Side-chain replacements in a minibinder against a DUF86 protein

A site that puts hydrophobic helices beside a polar loop asks two things of a binder. It has to cover leucine, isoleucine and methionine side chains closely enough to exclude water, and it has to offer hydrogen-bond partners to the polar groups it buries next door. That was the problem on this target, a DUF86 domain-containing protein from Cyanobacteriota.

The target sequence was: MSSSRSEQARIQDILNSITSIQKHVANLDFDDFCGNETIQKAVLYDLIVIGEPAKNISSETQAKANIPWHLMGDMRNIMAHEYFQVNLKITWSTIQNNLPTVIEPLEKLLRNLR

The starting minibinder, 94 residues long, was: DENVEAVIKFKENGVPKVIVFRKDGKVKIYEEDEEEPELFFAKGMYFMQLYNIVKEAGVDLKDLEEMVKVFMDEGFEEDAARQLAKKLIEEVNE

This is the structural model for those sequences.
Amino acid sequence: MSSSRSEQARIQDILNSITSIQKHVANLDFDDFCGNETIQKAVLYDLIVIGEPAKNISSETQAKANIPWHLMGDMRNIMAHEYFQVNLKITWSTIQNNLPTVIEPLEKLLRNLR
Amino acid sequence: DENVEAVIKFKENGVPKVIVFRKDGKVKIYEEDEEEPELFFAKGMYFMQLYNIVKEAGVDLKDLEEMVKVFMDEGFEEDAARQLAKKLIEEVNE
Repeated sequence: MSSSRSEQARIQDILNSITSIQKHVANLDFDDFCGNETIQKAVLYDLIVIGEPAKNISSETQAKANIPWHLMGDMRNIMAHEYFQVNLKITWSTIQNNLPTVIEPLEKLLRNLR
Repeated sequence: DENVEAVIKFKENGVPKVIVFRKDGKVKIYEEDEEEPELFFAKGMYFMQLYNIVKEAGVDLKDLEEMVKVFMDEGFEEDAARQLAKKLIEEVNE
């Protein structure tokens, strides 16, 4: 079982990765995103990086935030060499509509663990 | 195929379609009589989208019948909506 400080670092890593995605797509629309392979790769990498720490948060800590921890962890199943085959419309919807909804619960969880 | 975890059949505007969940975490949606496409949805992304639809409707993920209604409002027939709701419950709790 991870220490509280170790889990705080993992939660911060998730938040940092979400912020990194937001910076990568700042001021882009979907057509811009589809035309920029470098940004596509960076976003997919960040999504994988979000999934790894999410799988390493204890059940006790997960219970303190009502977010879909297991679904976040499942995002790590994207293989880097298959990124051209990933559906960009779903990727865009995930980063624009779904990921932002976990930010506030994660920030609250992090404050409560300190 | 041995790499397929589950298949959900549904109709969209009268056209028979499938959602194929693969064991390697890929999800593919296509017309039943066509070749499997190369494009896929990452499982986590697909279910995150469904989760958010249920959450925005104010429905508890323990309330299967209300989840079915939510997915029917999204255009799925009852049988497919029920299969998706059960799958989402399973994936959230895995």

Nothing was measured at the bench; the structures and all effects on binding were computed. Each trial was compared with the parent, meaning the best design up to that point.

In the starting model, the binder's loop from L39 to A42 ran along the target around Q85, V86 and N87. The binder's first helix laid M45, F47, M48 and Y51 across the target's hydrophobic surface, and its third helix and tail reached target H70 and L71.

In trial 1, introducing E38->Y and N52->V was predicted to lower binding. Binder E38, in the loop, had only grazed target Q85, while N52, in the first helix, lay at the fringe of target N97, N98 and T101. The variant could not be placed reliably on the target. Valine may have suited those polar neighbours poorly, but the two replacements could not be judged separately.

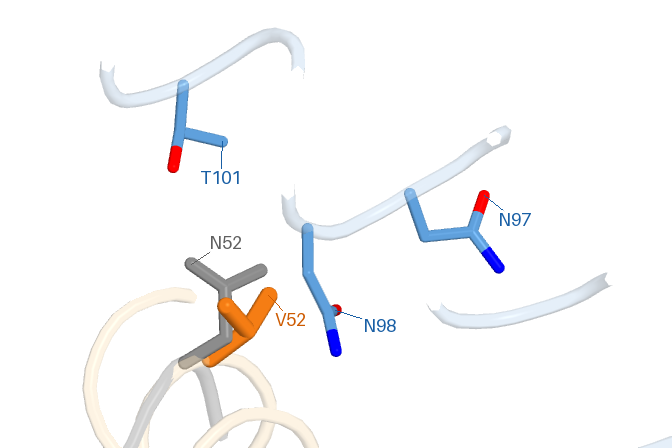
N52->V, with the old side chain in gray, the new one in orange and target N97, N98 and T101 in blue. These views use one predicted model apiece and draw its polar contacts as dashes; a bond that most other predictions lack is treated as absent in the text.

Trial 2 tested M45->F, and predicted binding went down. In the parent, this first-helix methionine nestled among target M75, I78, I90, T91 and T94. Phenylalanine is hydrophobic too, but its rigid ring probably could not follow a space that suited a flexible chain. There was no dependable model of the complex to confirm that.

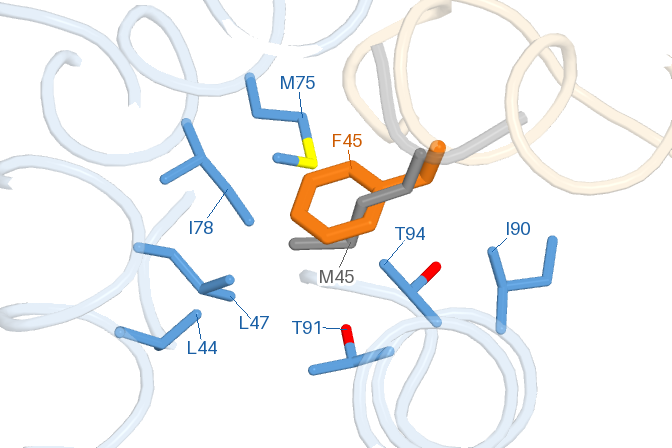
M45->F among target M75, I78, I90, T91 and T94.

The Y51->K variant of trial 3 had a computed affinity far below the parent's. The tyrosine, further along the first helix, had rested against target P68 and L71. Where the lysine went was uncertain, but proline and leucine make good partners for an aromatic face and offer nothing to a charge, which may explain the loss.

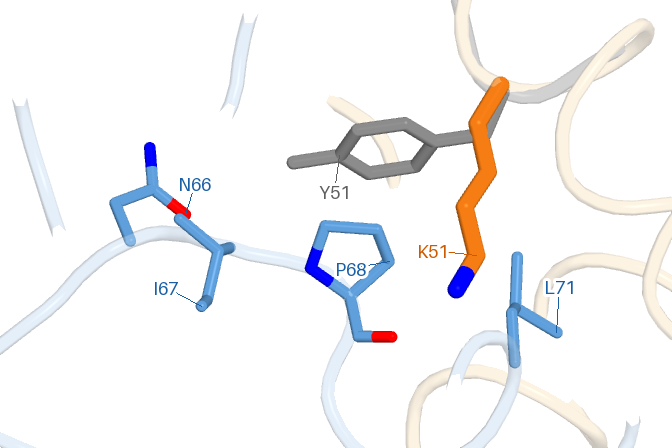
Y51->K, laid onto the parent's pose, beside target N66, I67, P68 and L71.

When L88->K and E94->Y were introduced in trial 4, modelled binding weakened sharply. Binder L88, in the third helix, had just brushed target L71, and the terminal E94 had hydrogen-bonded through its backbone to target H70. The variant's placement was unresolved, and these modest contacts did not explain so large a drop.

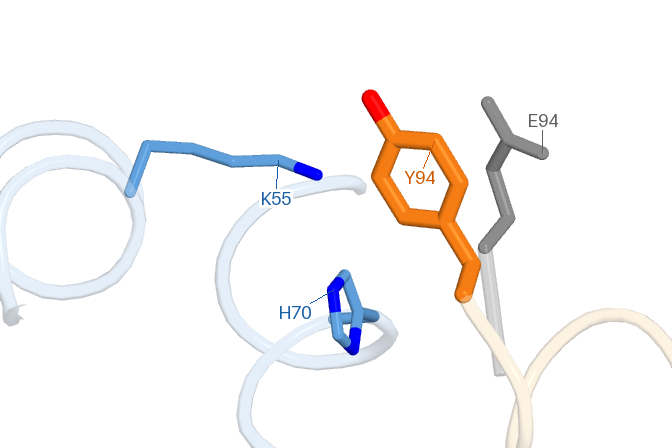
E94->Y, superposed on the parent's pose, with target K55 and H70.

Predicted affinity after Y51->Q and E94->D, in trial 5, stood below the parent's. No trustworthy geometry emerged. Glutamine lacks the ring that had covered target P68 and L71, a plausible cost given the lysine result, although the shorter acid near target H70 may also have contributed.

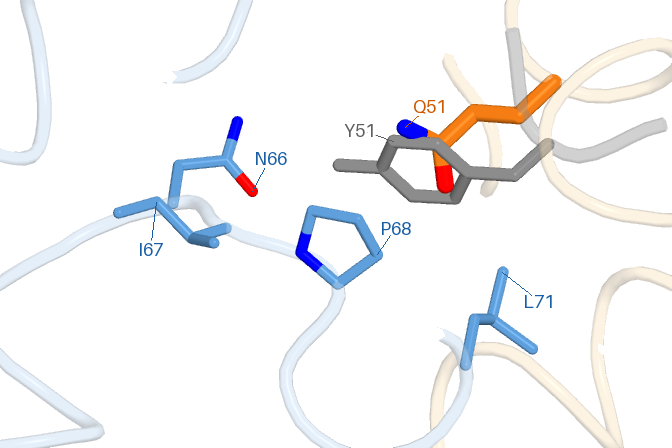
Y51->Q near target N66, I67, P68 and L71.

With F40->I and M48->S in the binder, in trial 6, computed affinity fell steeply. Binder F40 had lain against target E82, Q85 and V86 while its main chain hydrogen-bonded to those of Q85 and N87. Binder M48 had reached target P68, L71, M72 and N98. The new contacts could not be assigned, but both replacements removed nonpolar bulk from well-packed positions, and either could have been costly.

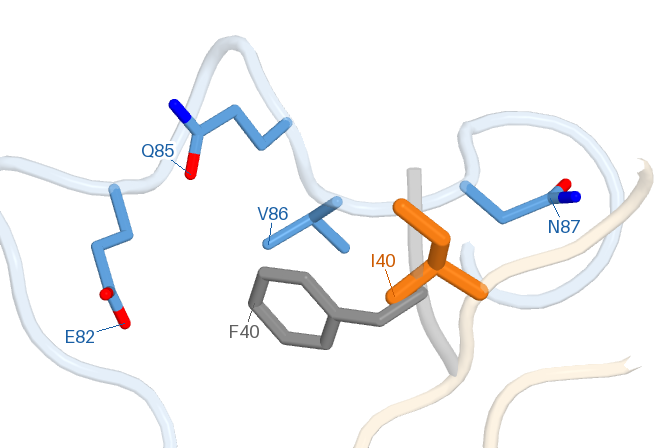
F40->I, overlaid on the parent's pose, with target E82, Q85, V86 and N87.

Introducing E38->L in trial 7 was predicted to reduce binding. The glutamate had made only glancing contact with target Q85, and the leucine variant had no well-defined position on the target, so the contacts left this result unexplained.

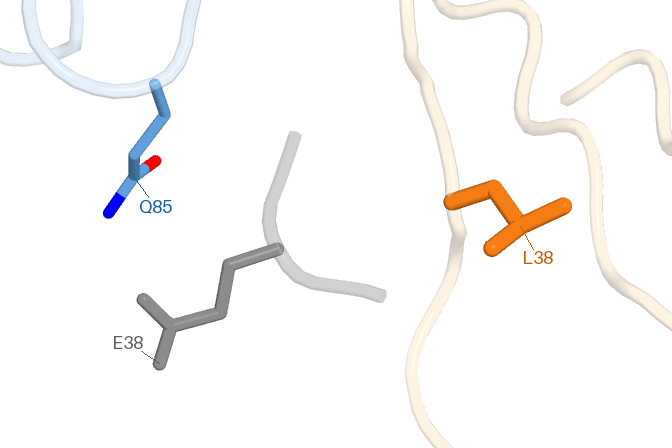
E38->L, laid onto the parent's pose, next to target Q85.

For F40->D, in trial 8, modelled binding went down. Aspartate could in principle make the same main-chain hydrogen bonds, though the model was too uncertain to tell. The likely trouble was losing the ring against target Q85 and V86 while bringing a negative charge close to target E82.

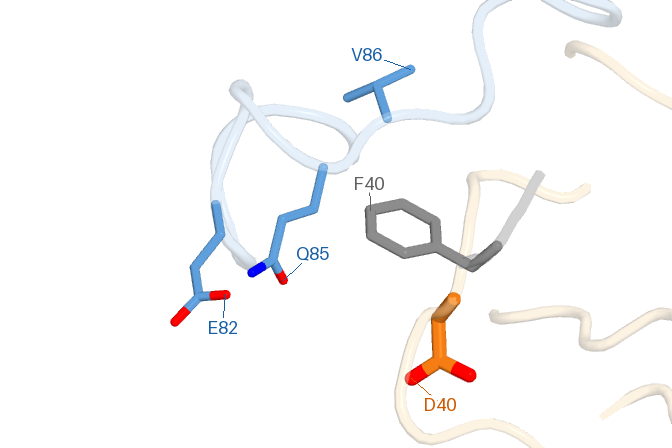
F40->D beside target E82, Q85 and V86.

In trial 9, the M45->S variant's predicted affinity sank below the parent's. No convincing complex came out, but serine is presumably too short and polar to fill the space between target M75, I78 and I90. Taken with the phenylalanine result, this suggested that the position needed the right shape as well as hydrophobicity.

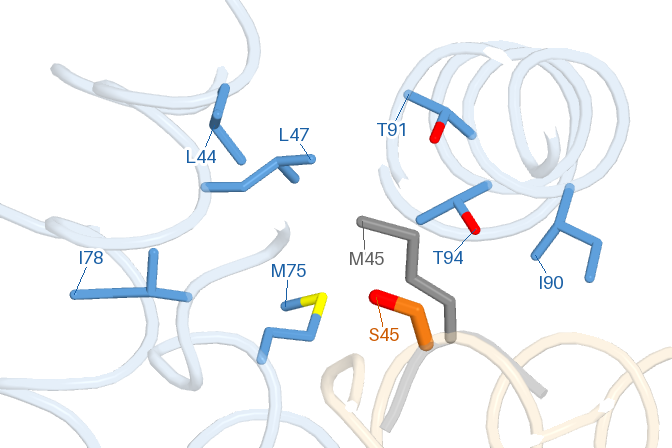
M45->S surrounded by target M75, I78, I90, T91 and T94.

Once E38->Y and F41->Y were introduced in trial 10, computed binding weakened. Binder F41 had leaned on target N87 and I90, where an added hydroxyl might be awkward to bury. The variant's contacts were unclear, however, and replacing E38 alone had already been unfavorable, so the loss could not be pinned on that hydroxyl.

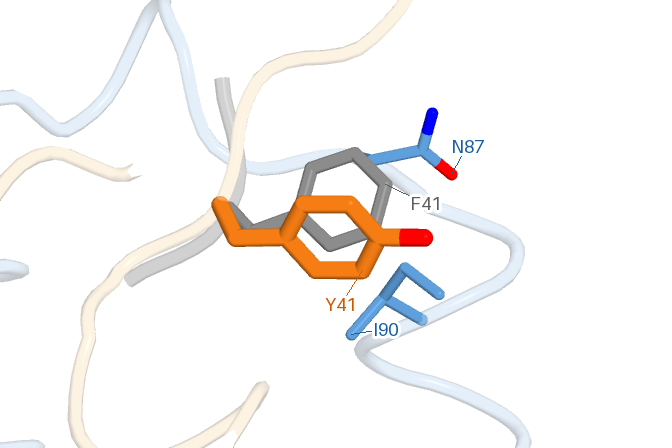
F41->Y with target N87 and I90.

Affinity after L39->S and F40->E, in trial 11, was predicted to lie below the parent's. Both original loop residues had touched target Q85, and neither new one could be located with confidence. Glutamate at binder position 40 may have met the same difficulty as aspartate near target E82, with the serine's share unknown.

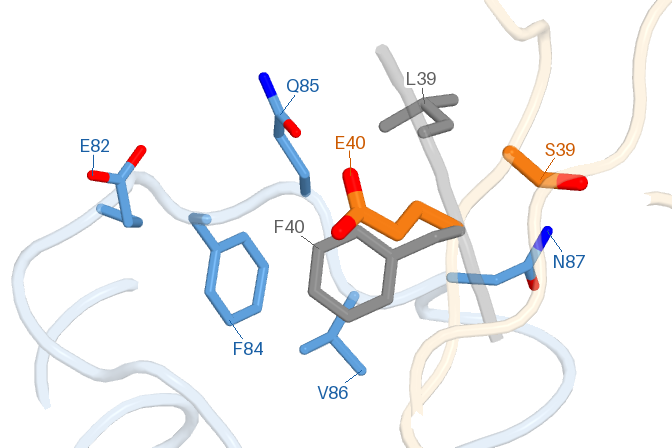
L39->S and F40->E alongside target E82, F84, Q85, V86 and N87.

When G25->Y and E38->I went into the binder in trial 12, modelled affinity fell. G25, in the third strand, had scarcely reached target N77, and E38 was similarly peripheral at target Q85. The variant gave no reliable structure to interpret. Every trial that replaced E38 had lost ground, but a bulky ring in place of glycine could also have strained the strand.

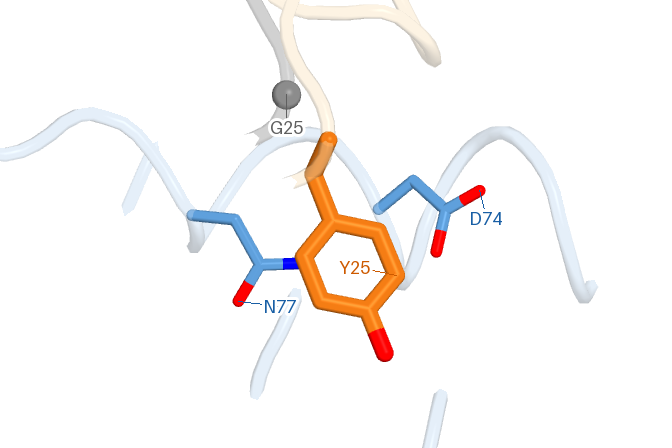
G25->Y near target D74 and N77.

Introducing K43->Y and L88->F in trial 13 left predicted binding about the same. Binder K43, in the first helix, had lain against target D74, which the tyrosine only skimmed, and F88 made no lasting contact with the target. Elsewhere, binder L39 gained contact with target N87 and binder N52 hydrogen-bonded to the backbone of target N97, while binder Y51 lost target L71. Gains and losses may have cancelled, and the parent was retained.

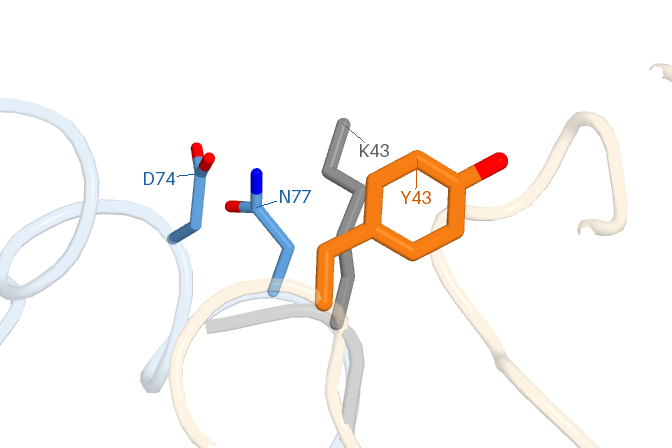
K43->Y beside target D74 and N77.

Trial 14 tested E94->N, and computed binding stayed roughly put. The terminal residue kept its hydrogen bond to target H70, which used the binder's backbone and so probably cared little about this change of side chain. The starting design remained the parent.

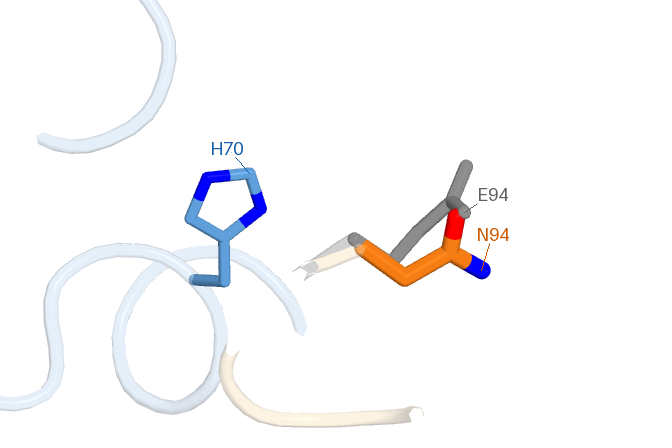
E94->N next to target H70.

The variant with L39->E and E94->Q, in trial 15, rose far above the parent in predicted affinity. Where leucine had simply touched target Q85, E39 lay against target N87 and hydrogen-bonded to it. Q94 now rested on target H70 in place of the earlier backbone bond. A polar partner for the N87 amide is an attractive explanation, although neither replacement was tested alone. Both were carried forward in the new parent.

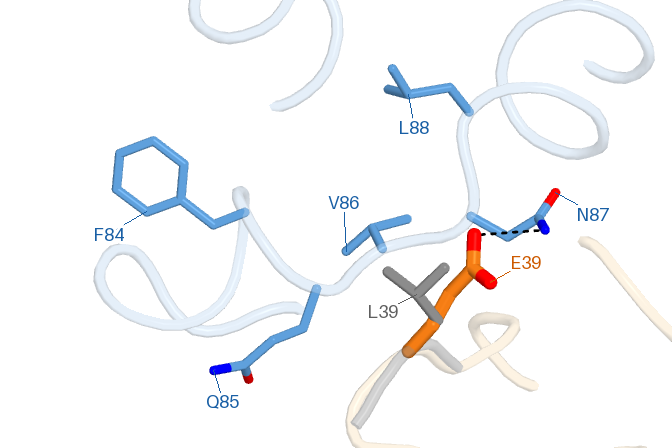
L39->E with target F84, Q85, V86 and N87.

When F40->D and N52->L were introduced into that parent in trial 16, modelled binding weakened greatly. Binder N52 had by now settled against target N98 with a hydrogen bond, which a leucine side chain cannot supply, and aspartate again removed the ring beside target E82, Q85 and V86. Both losses plausibly mattered, though the variant's arrangement on the target was undetermined.

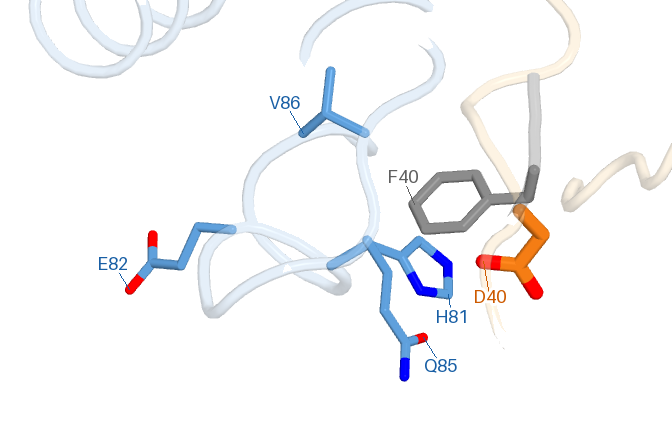
F40->D near target H81, E82, Q85 and V86.

Computed affinity after A42->P, in trial 17, stood above the parent's. Alanine, just before the first helix, had touched target I78. Proline kept that contact and reached target V86 too, while binder Q49 gained hydrogen bonds to target T94 and N98. The ring added nonpolar surface and may also have stiffened the loop in a suitable shape. This variant became the parent.

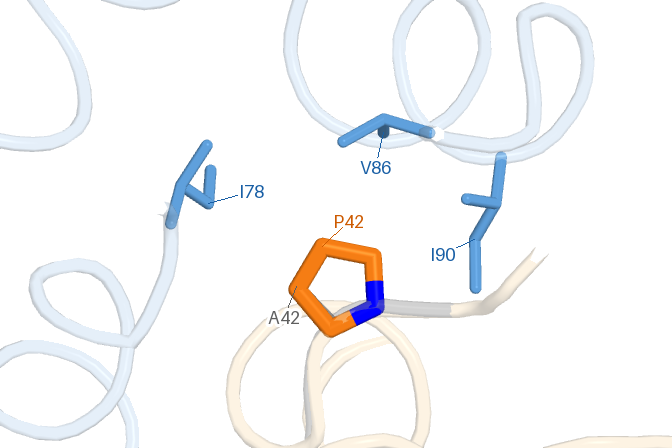
A42->P among target I78, V86 and I90.

With M48->Y and Y51->K put into the binder in trial 18, predicted affinity fell a long way. The methionine had fitted among target P68, L71, M72, M75 and N98, with binder Y51 covering P68 and L71 alongside it. The complex could not be modelled with any assurance. A rigid ring may have crowded the methionine's space, but Y51->K alone had been very damaging in an earlier parent and might account for the result.

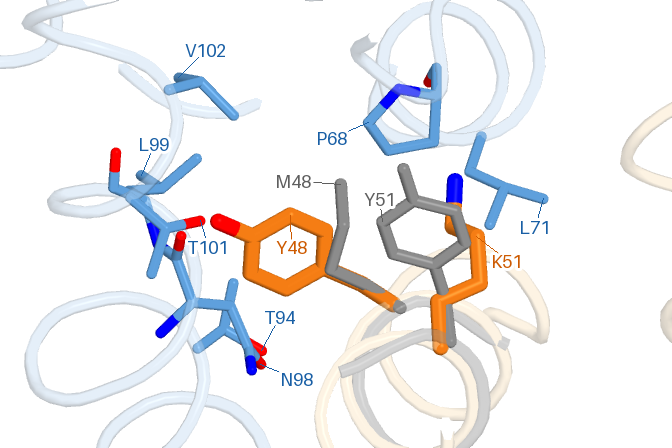
M48->Y and Y51->K, superposed on the parent's pose, with target P68, L71, T94 and N98.

Introducing K26->T and E39->T in trial 19 was predicted to raise binding. Binder position 26, in the third strand, exchanged a salt bridge to target E82 for contact with target H81. T39 kept the hydrogen bond to target N87 and also lay against Q85 and V86, as suits a side chain bearing both a hydroxyl and a methyl. Binder F40 shifted from target E82 to H81, binder K43 gained contact with target D74, and binder Y51 hydrogen-bonded to the backbone of target N66. Meanwhile binder M45 and M48 lost touch with target L47 and P68, respectively. The gain could not be assigned to either threonine alone, and both were kept.

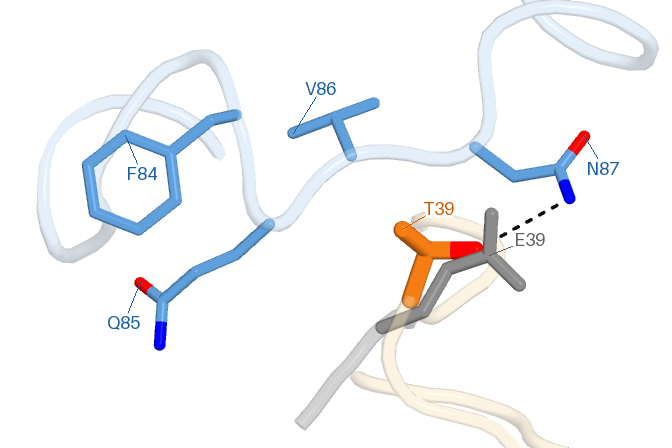
E39->T alongside target F84, Q85, V86 and N87.

That variant was the best of the series, with predicted binding far above that of the start, from which it differed by K26->T, L39->T, A42->P and E94->Q.

Its sequence was: DENVEAVIKFKENGVPKVIVFRKDGTVKIYEEDEEEPETFFPKGMYFMQLYNIVKEAGVDLKDLEEMVKVFMDEGFEEDAARQLAKKLIEEVNQ

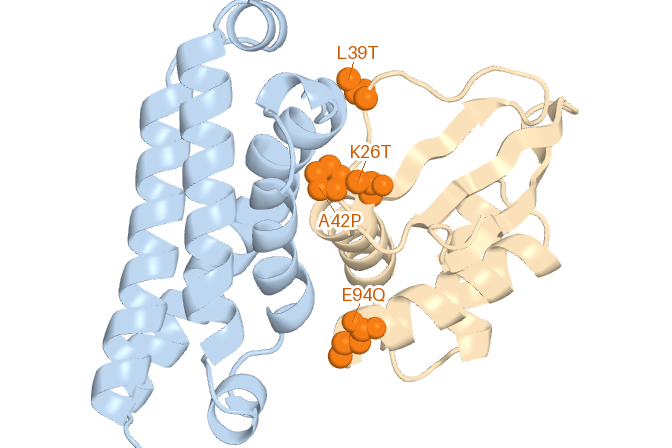
The whole final complex, with the target in pale blue, the binder in pale orange and the side chains that differ from the start as orange spheres.

Against this target's helices, the predictions favored flexible hydrophobic side chains flanked by an aromatic ring. That meant methionine at binder position 45 against target M75, I90, T91 and T94, and tyrosine at 51 over target P68 and L71. Methionine at 48 and asparagine at 52 also appeared worth keeping, though they were only replaced in pairs with other positions. Along the target's loop, the predictions favored phenylalanine at binder position 40, its backbone paired with target Q85 and N87, followed by the retained F41 and a proline at 42. The best designs also had a hydrogen-bonding partner for target N87 at binder position 39 and glutamine at 94, with threonines at 26 and 39 the highest-ranked combination.

The replacements to avoid, by these predictions, were an acid at binder position 40, serine or phenylalanine at 45, loss of the ring at 51, and hydrophobic residues in place of E38, despite its slight contact. Overall, the models favored keeping the hydrophobic cover on the helices intact while meeting the polar loop with close packing and hydrogen bonds.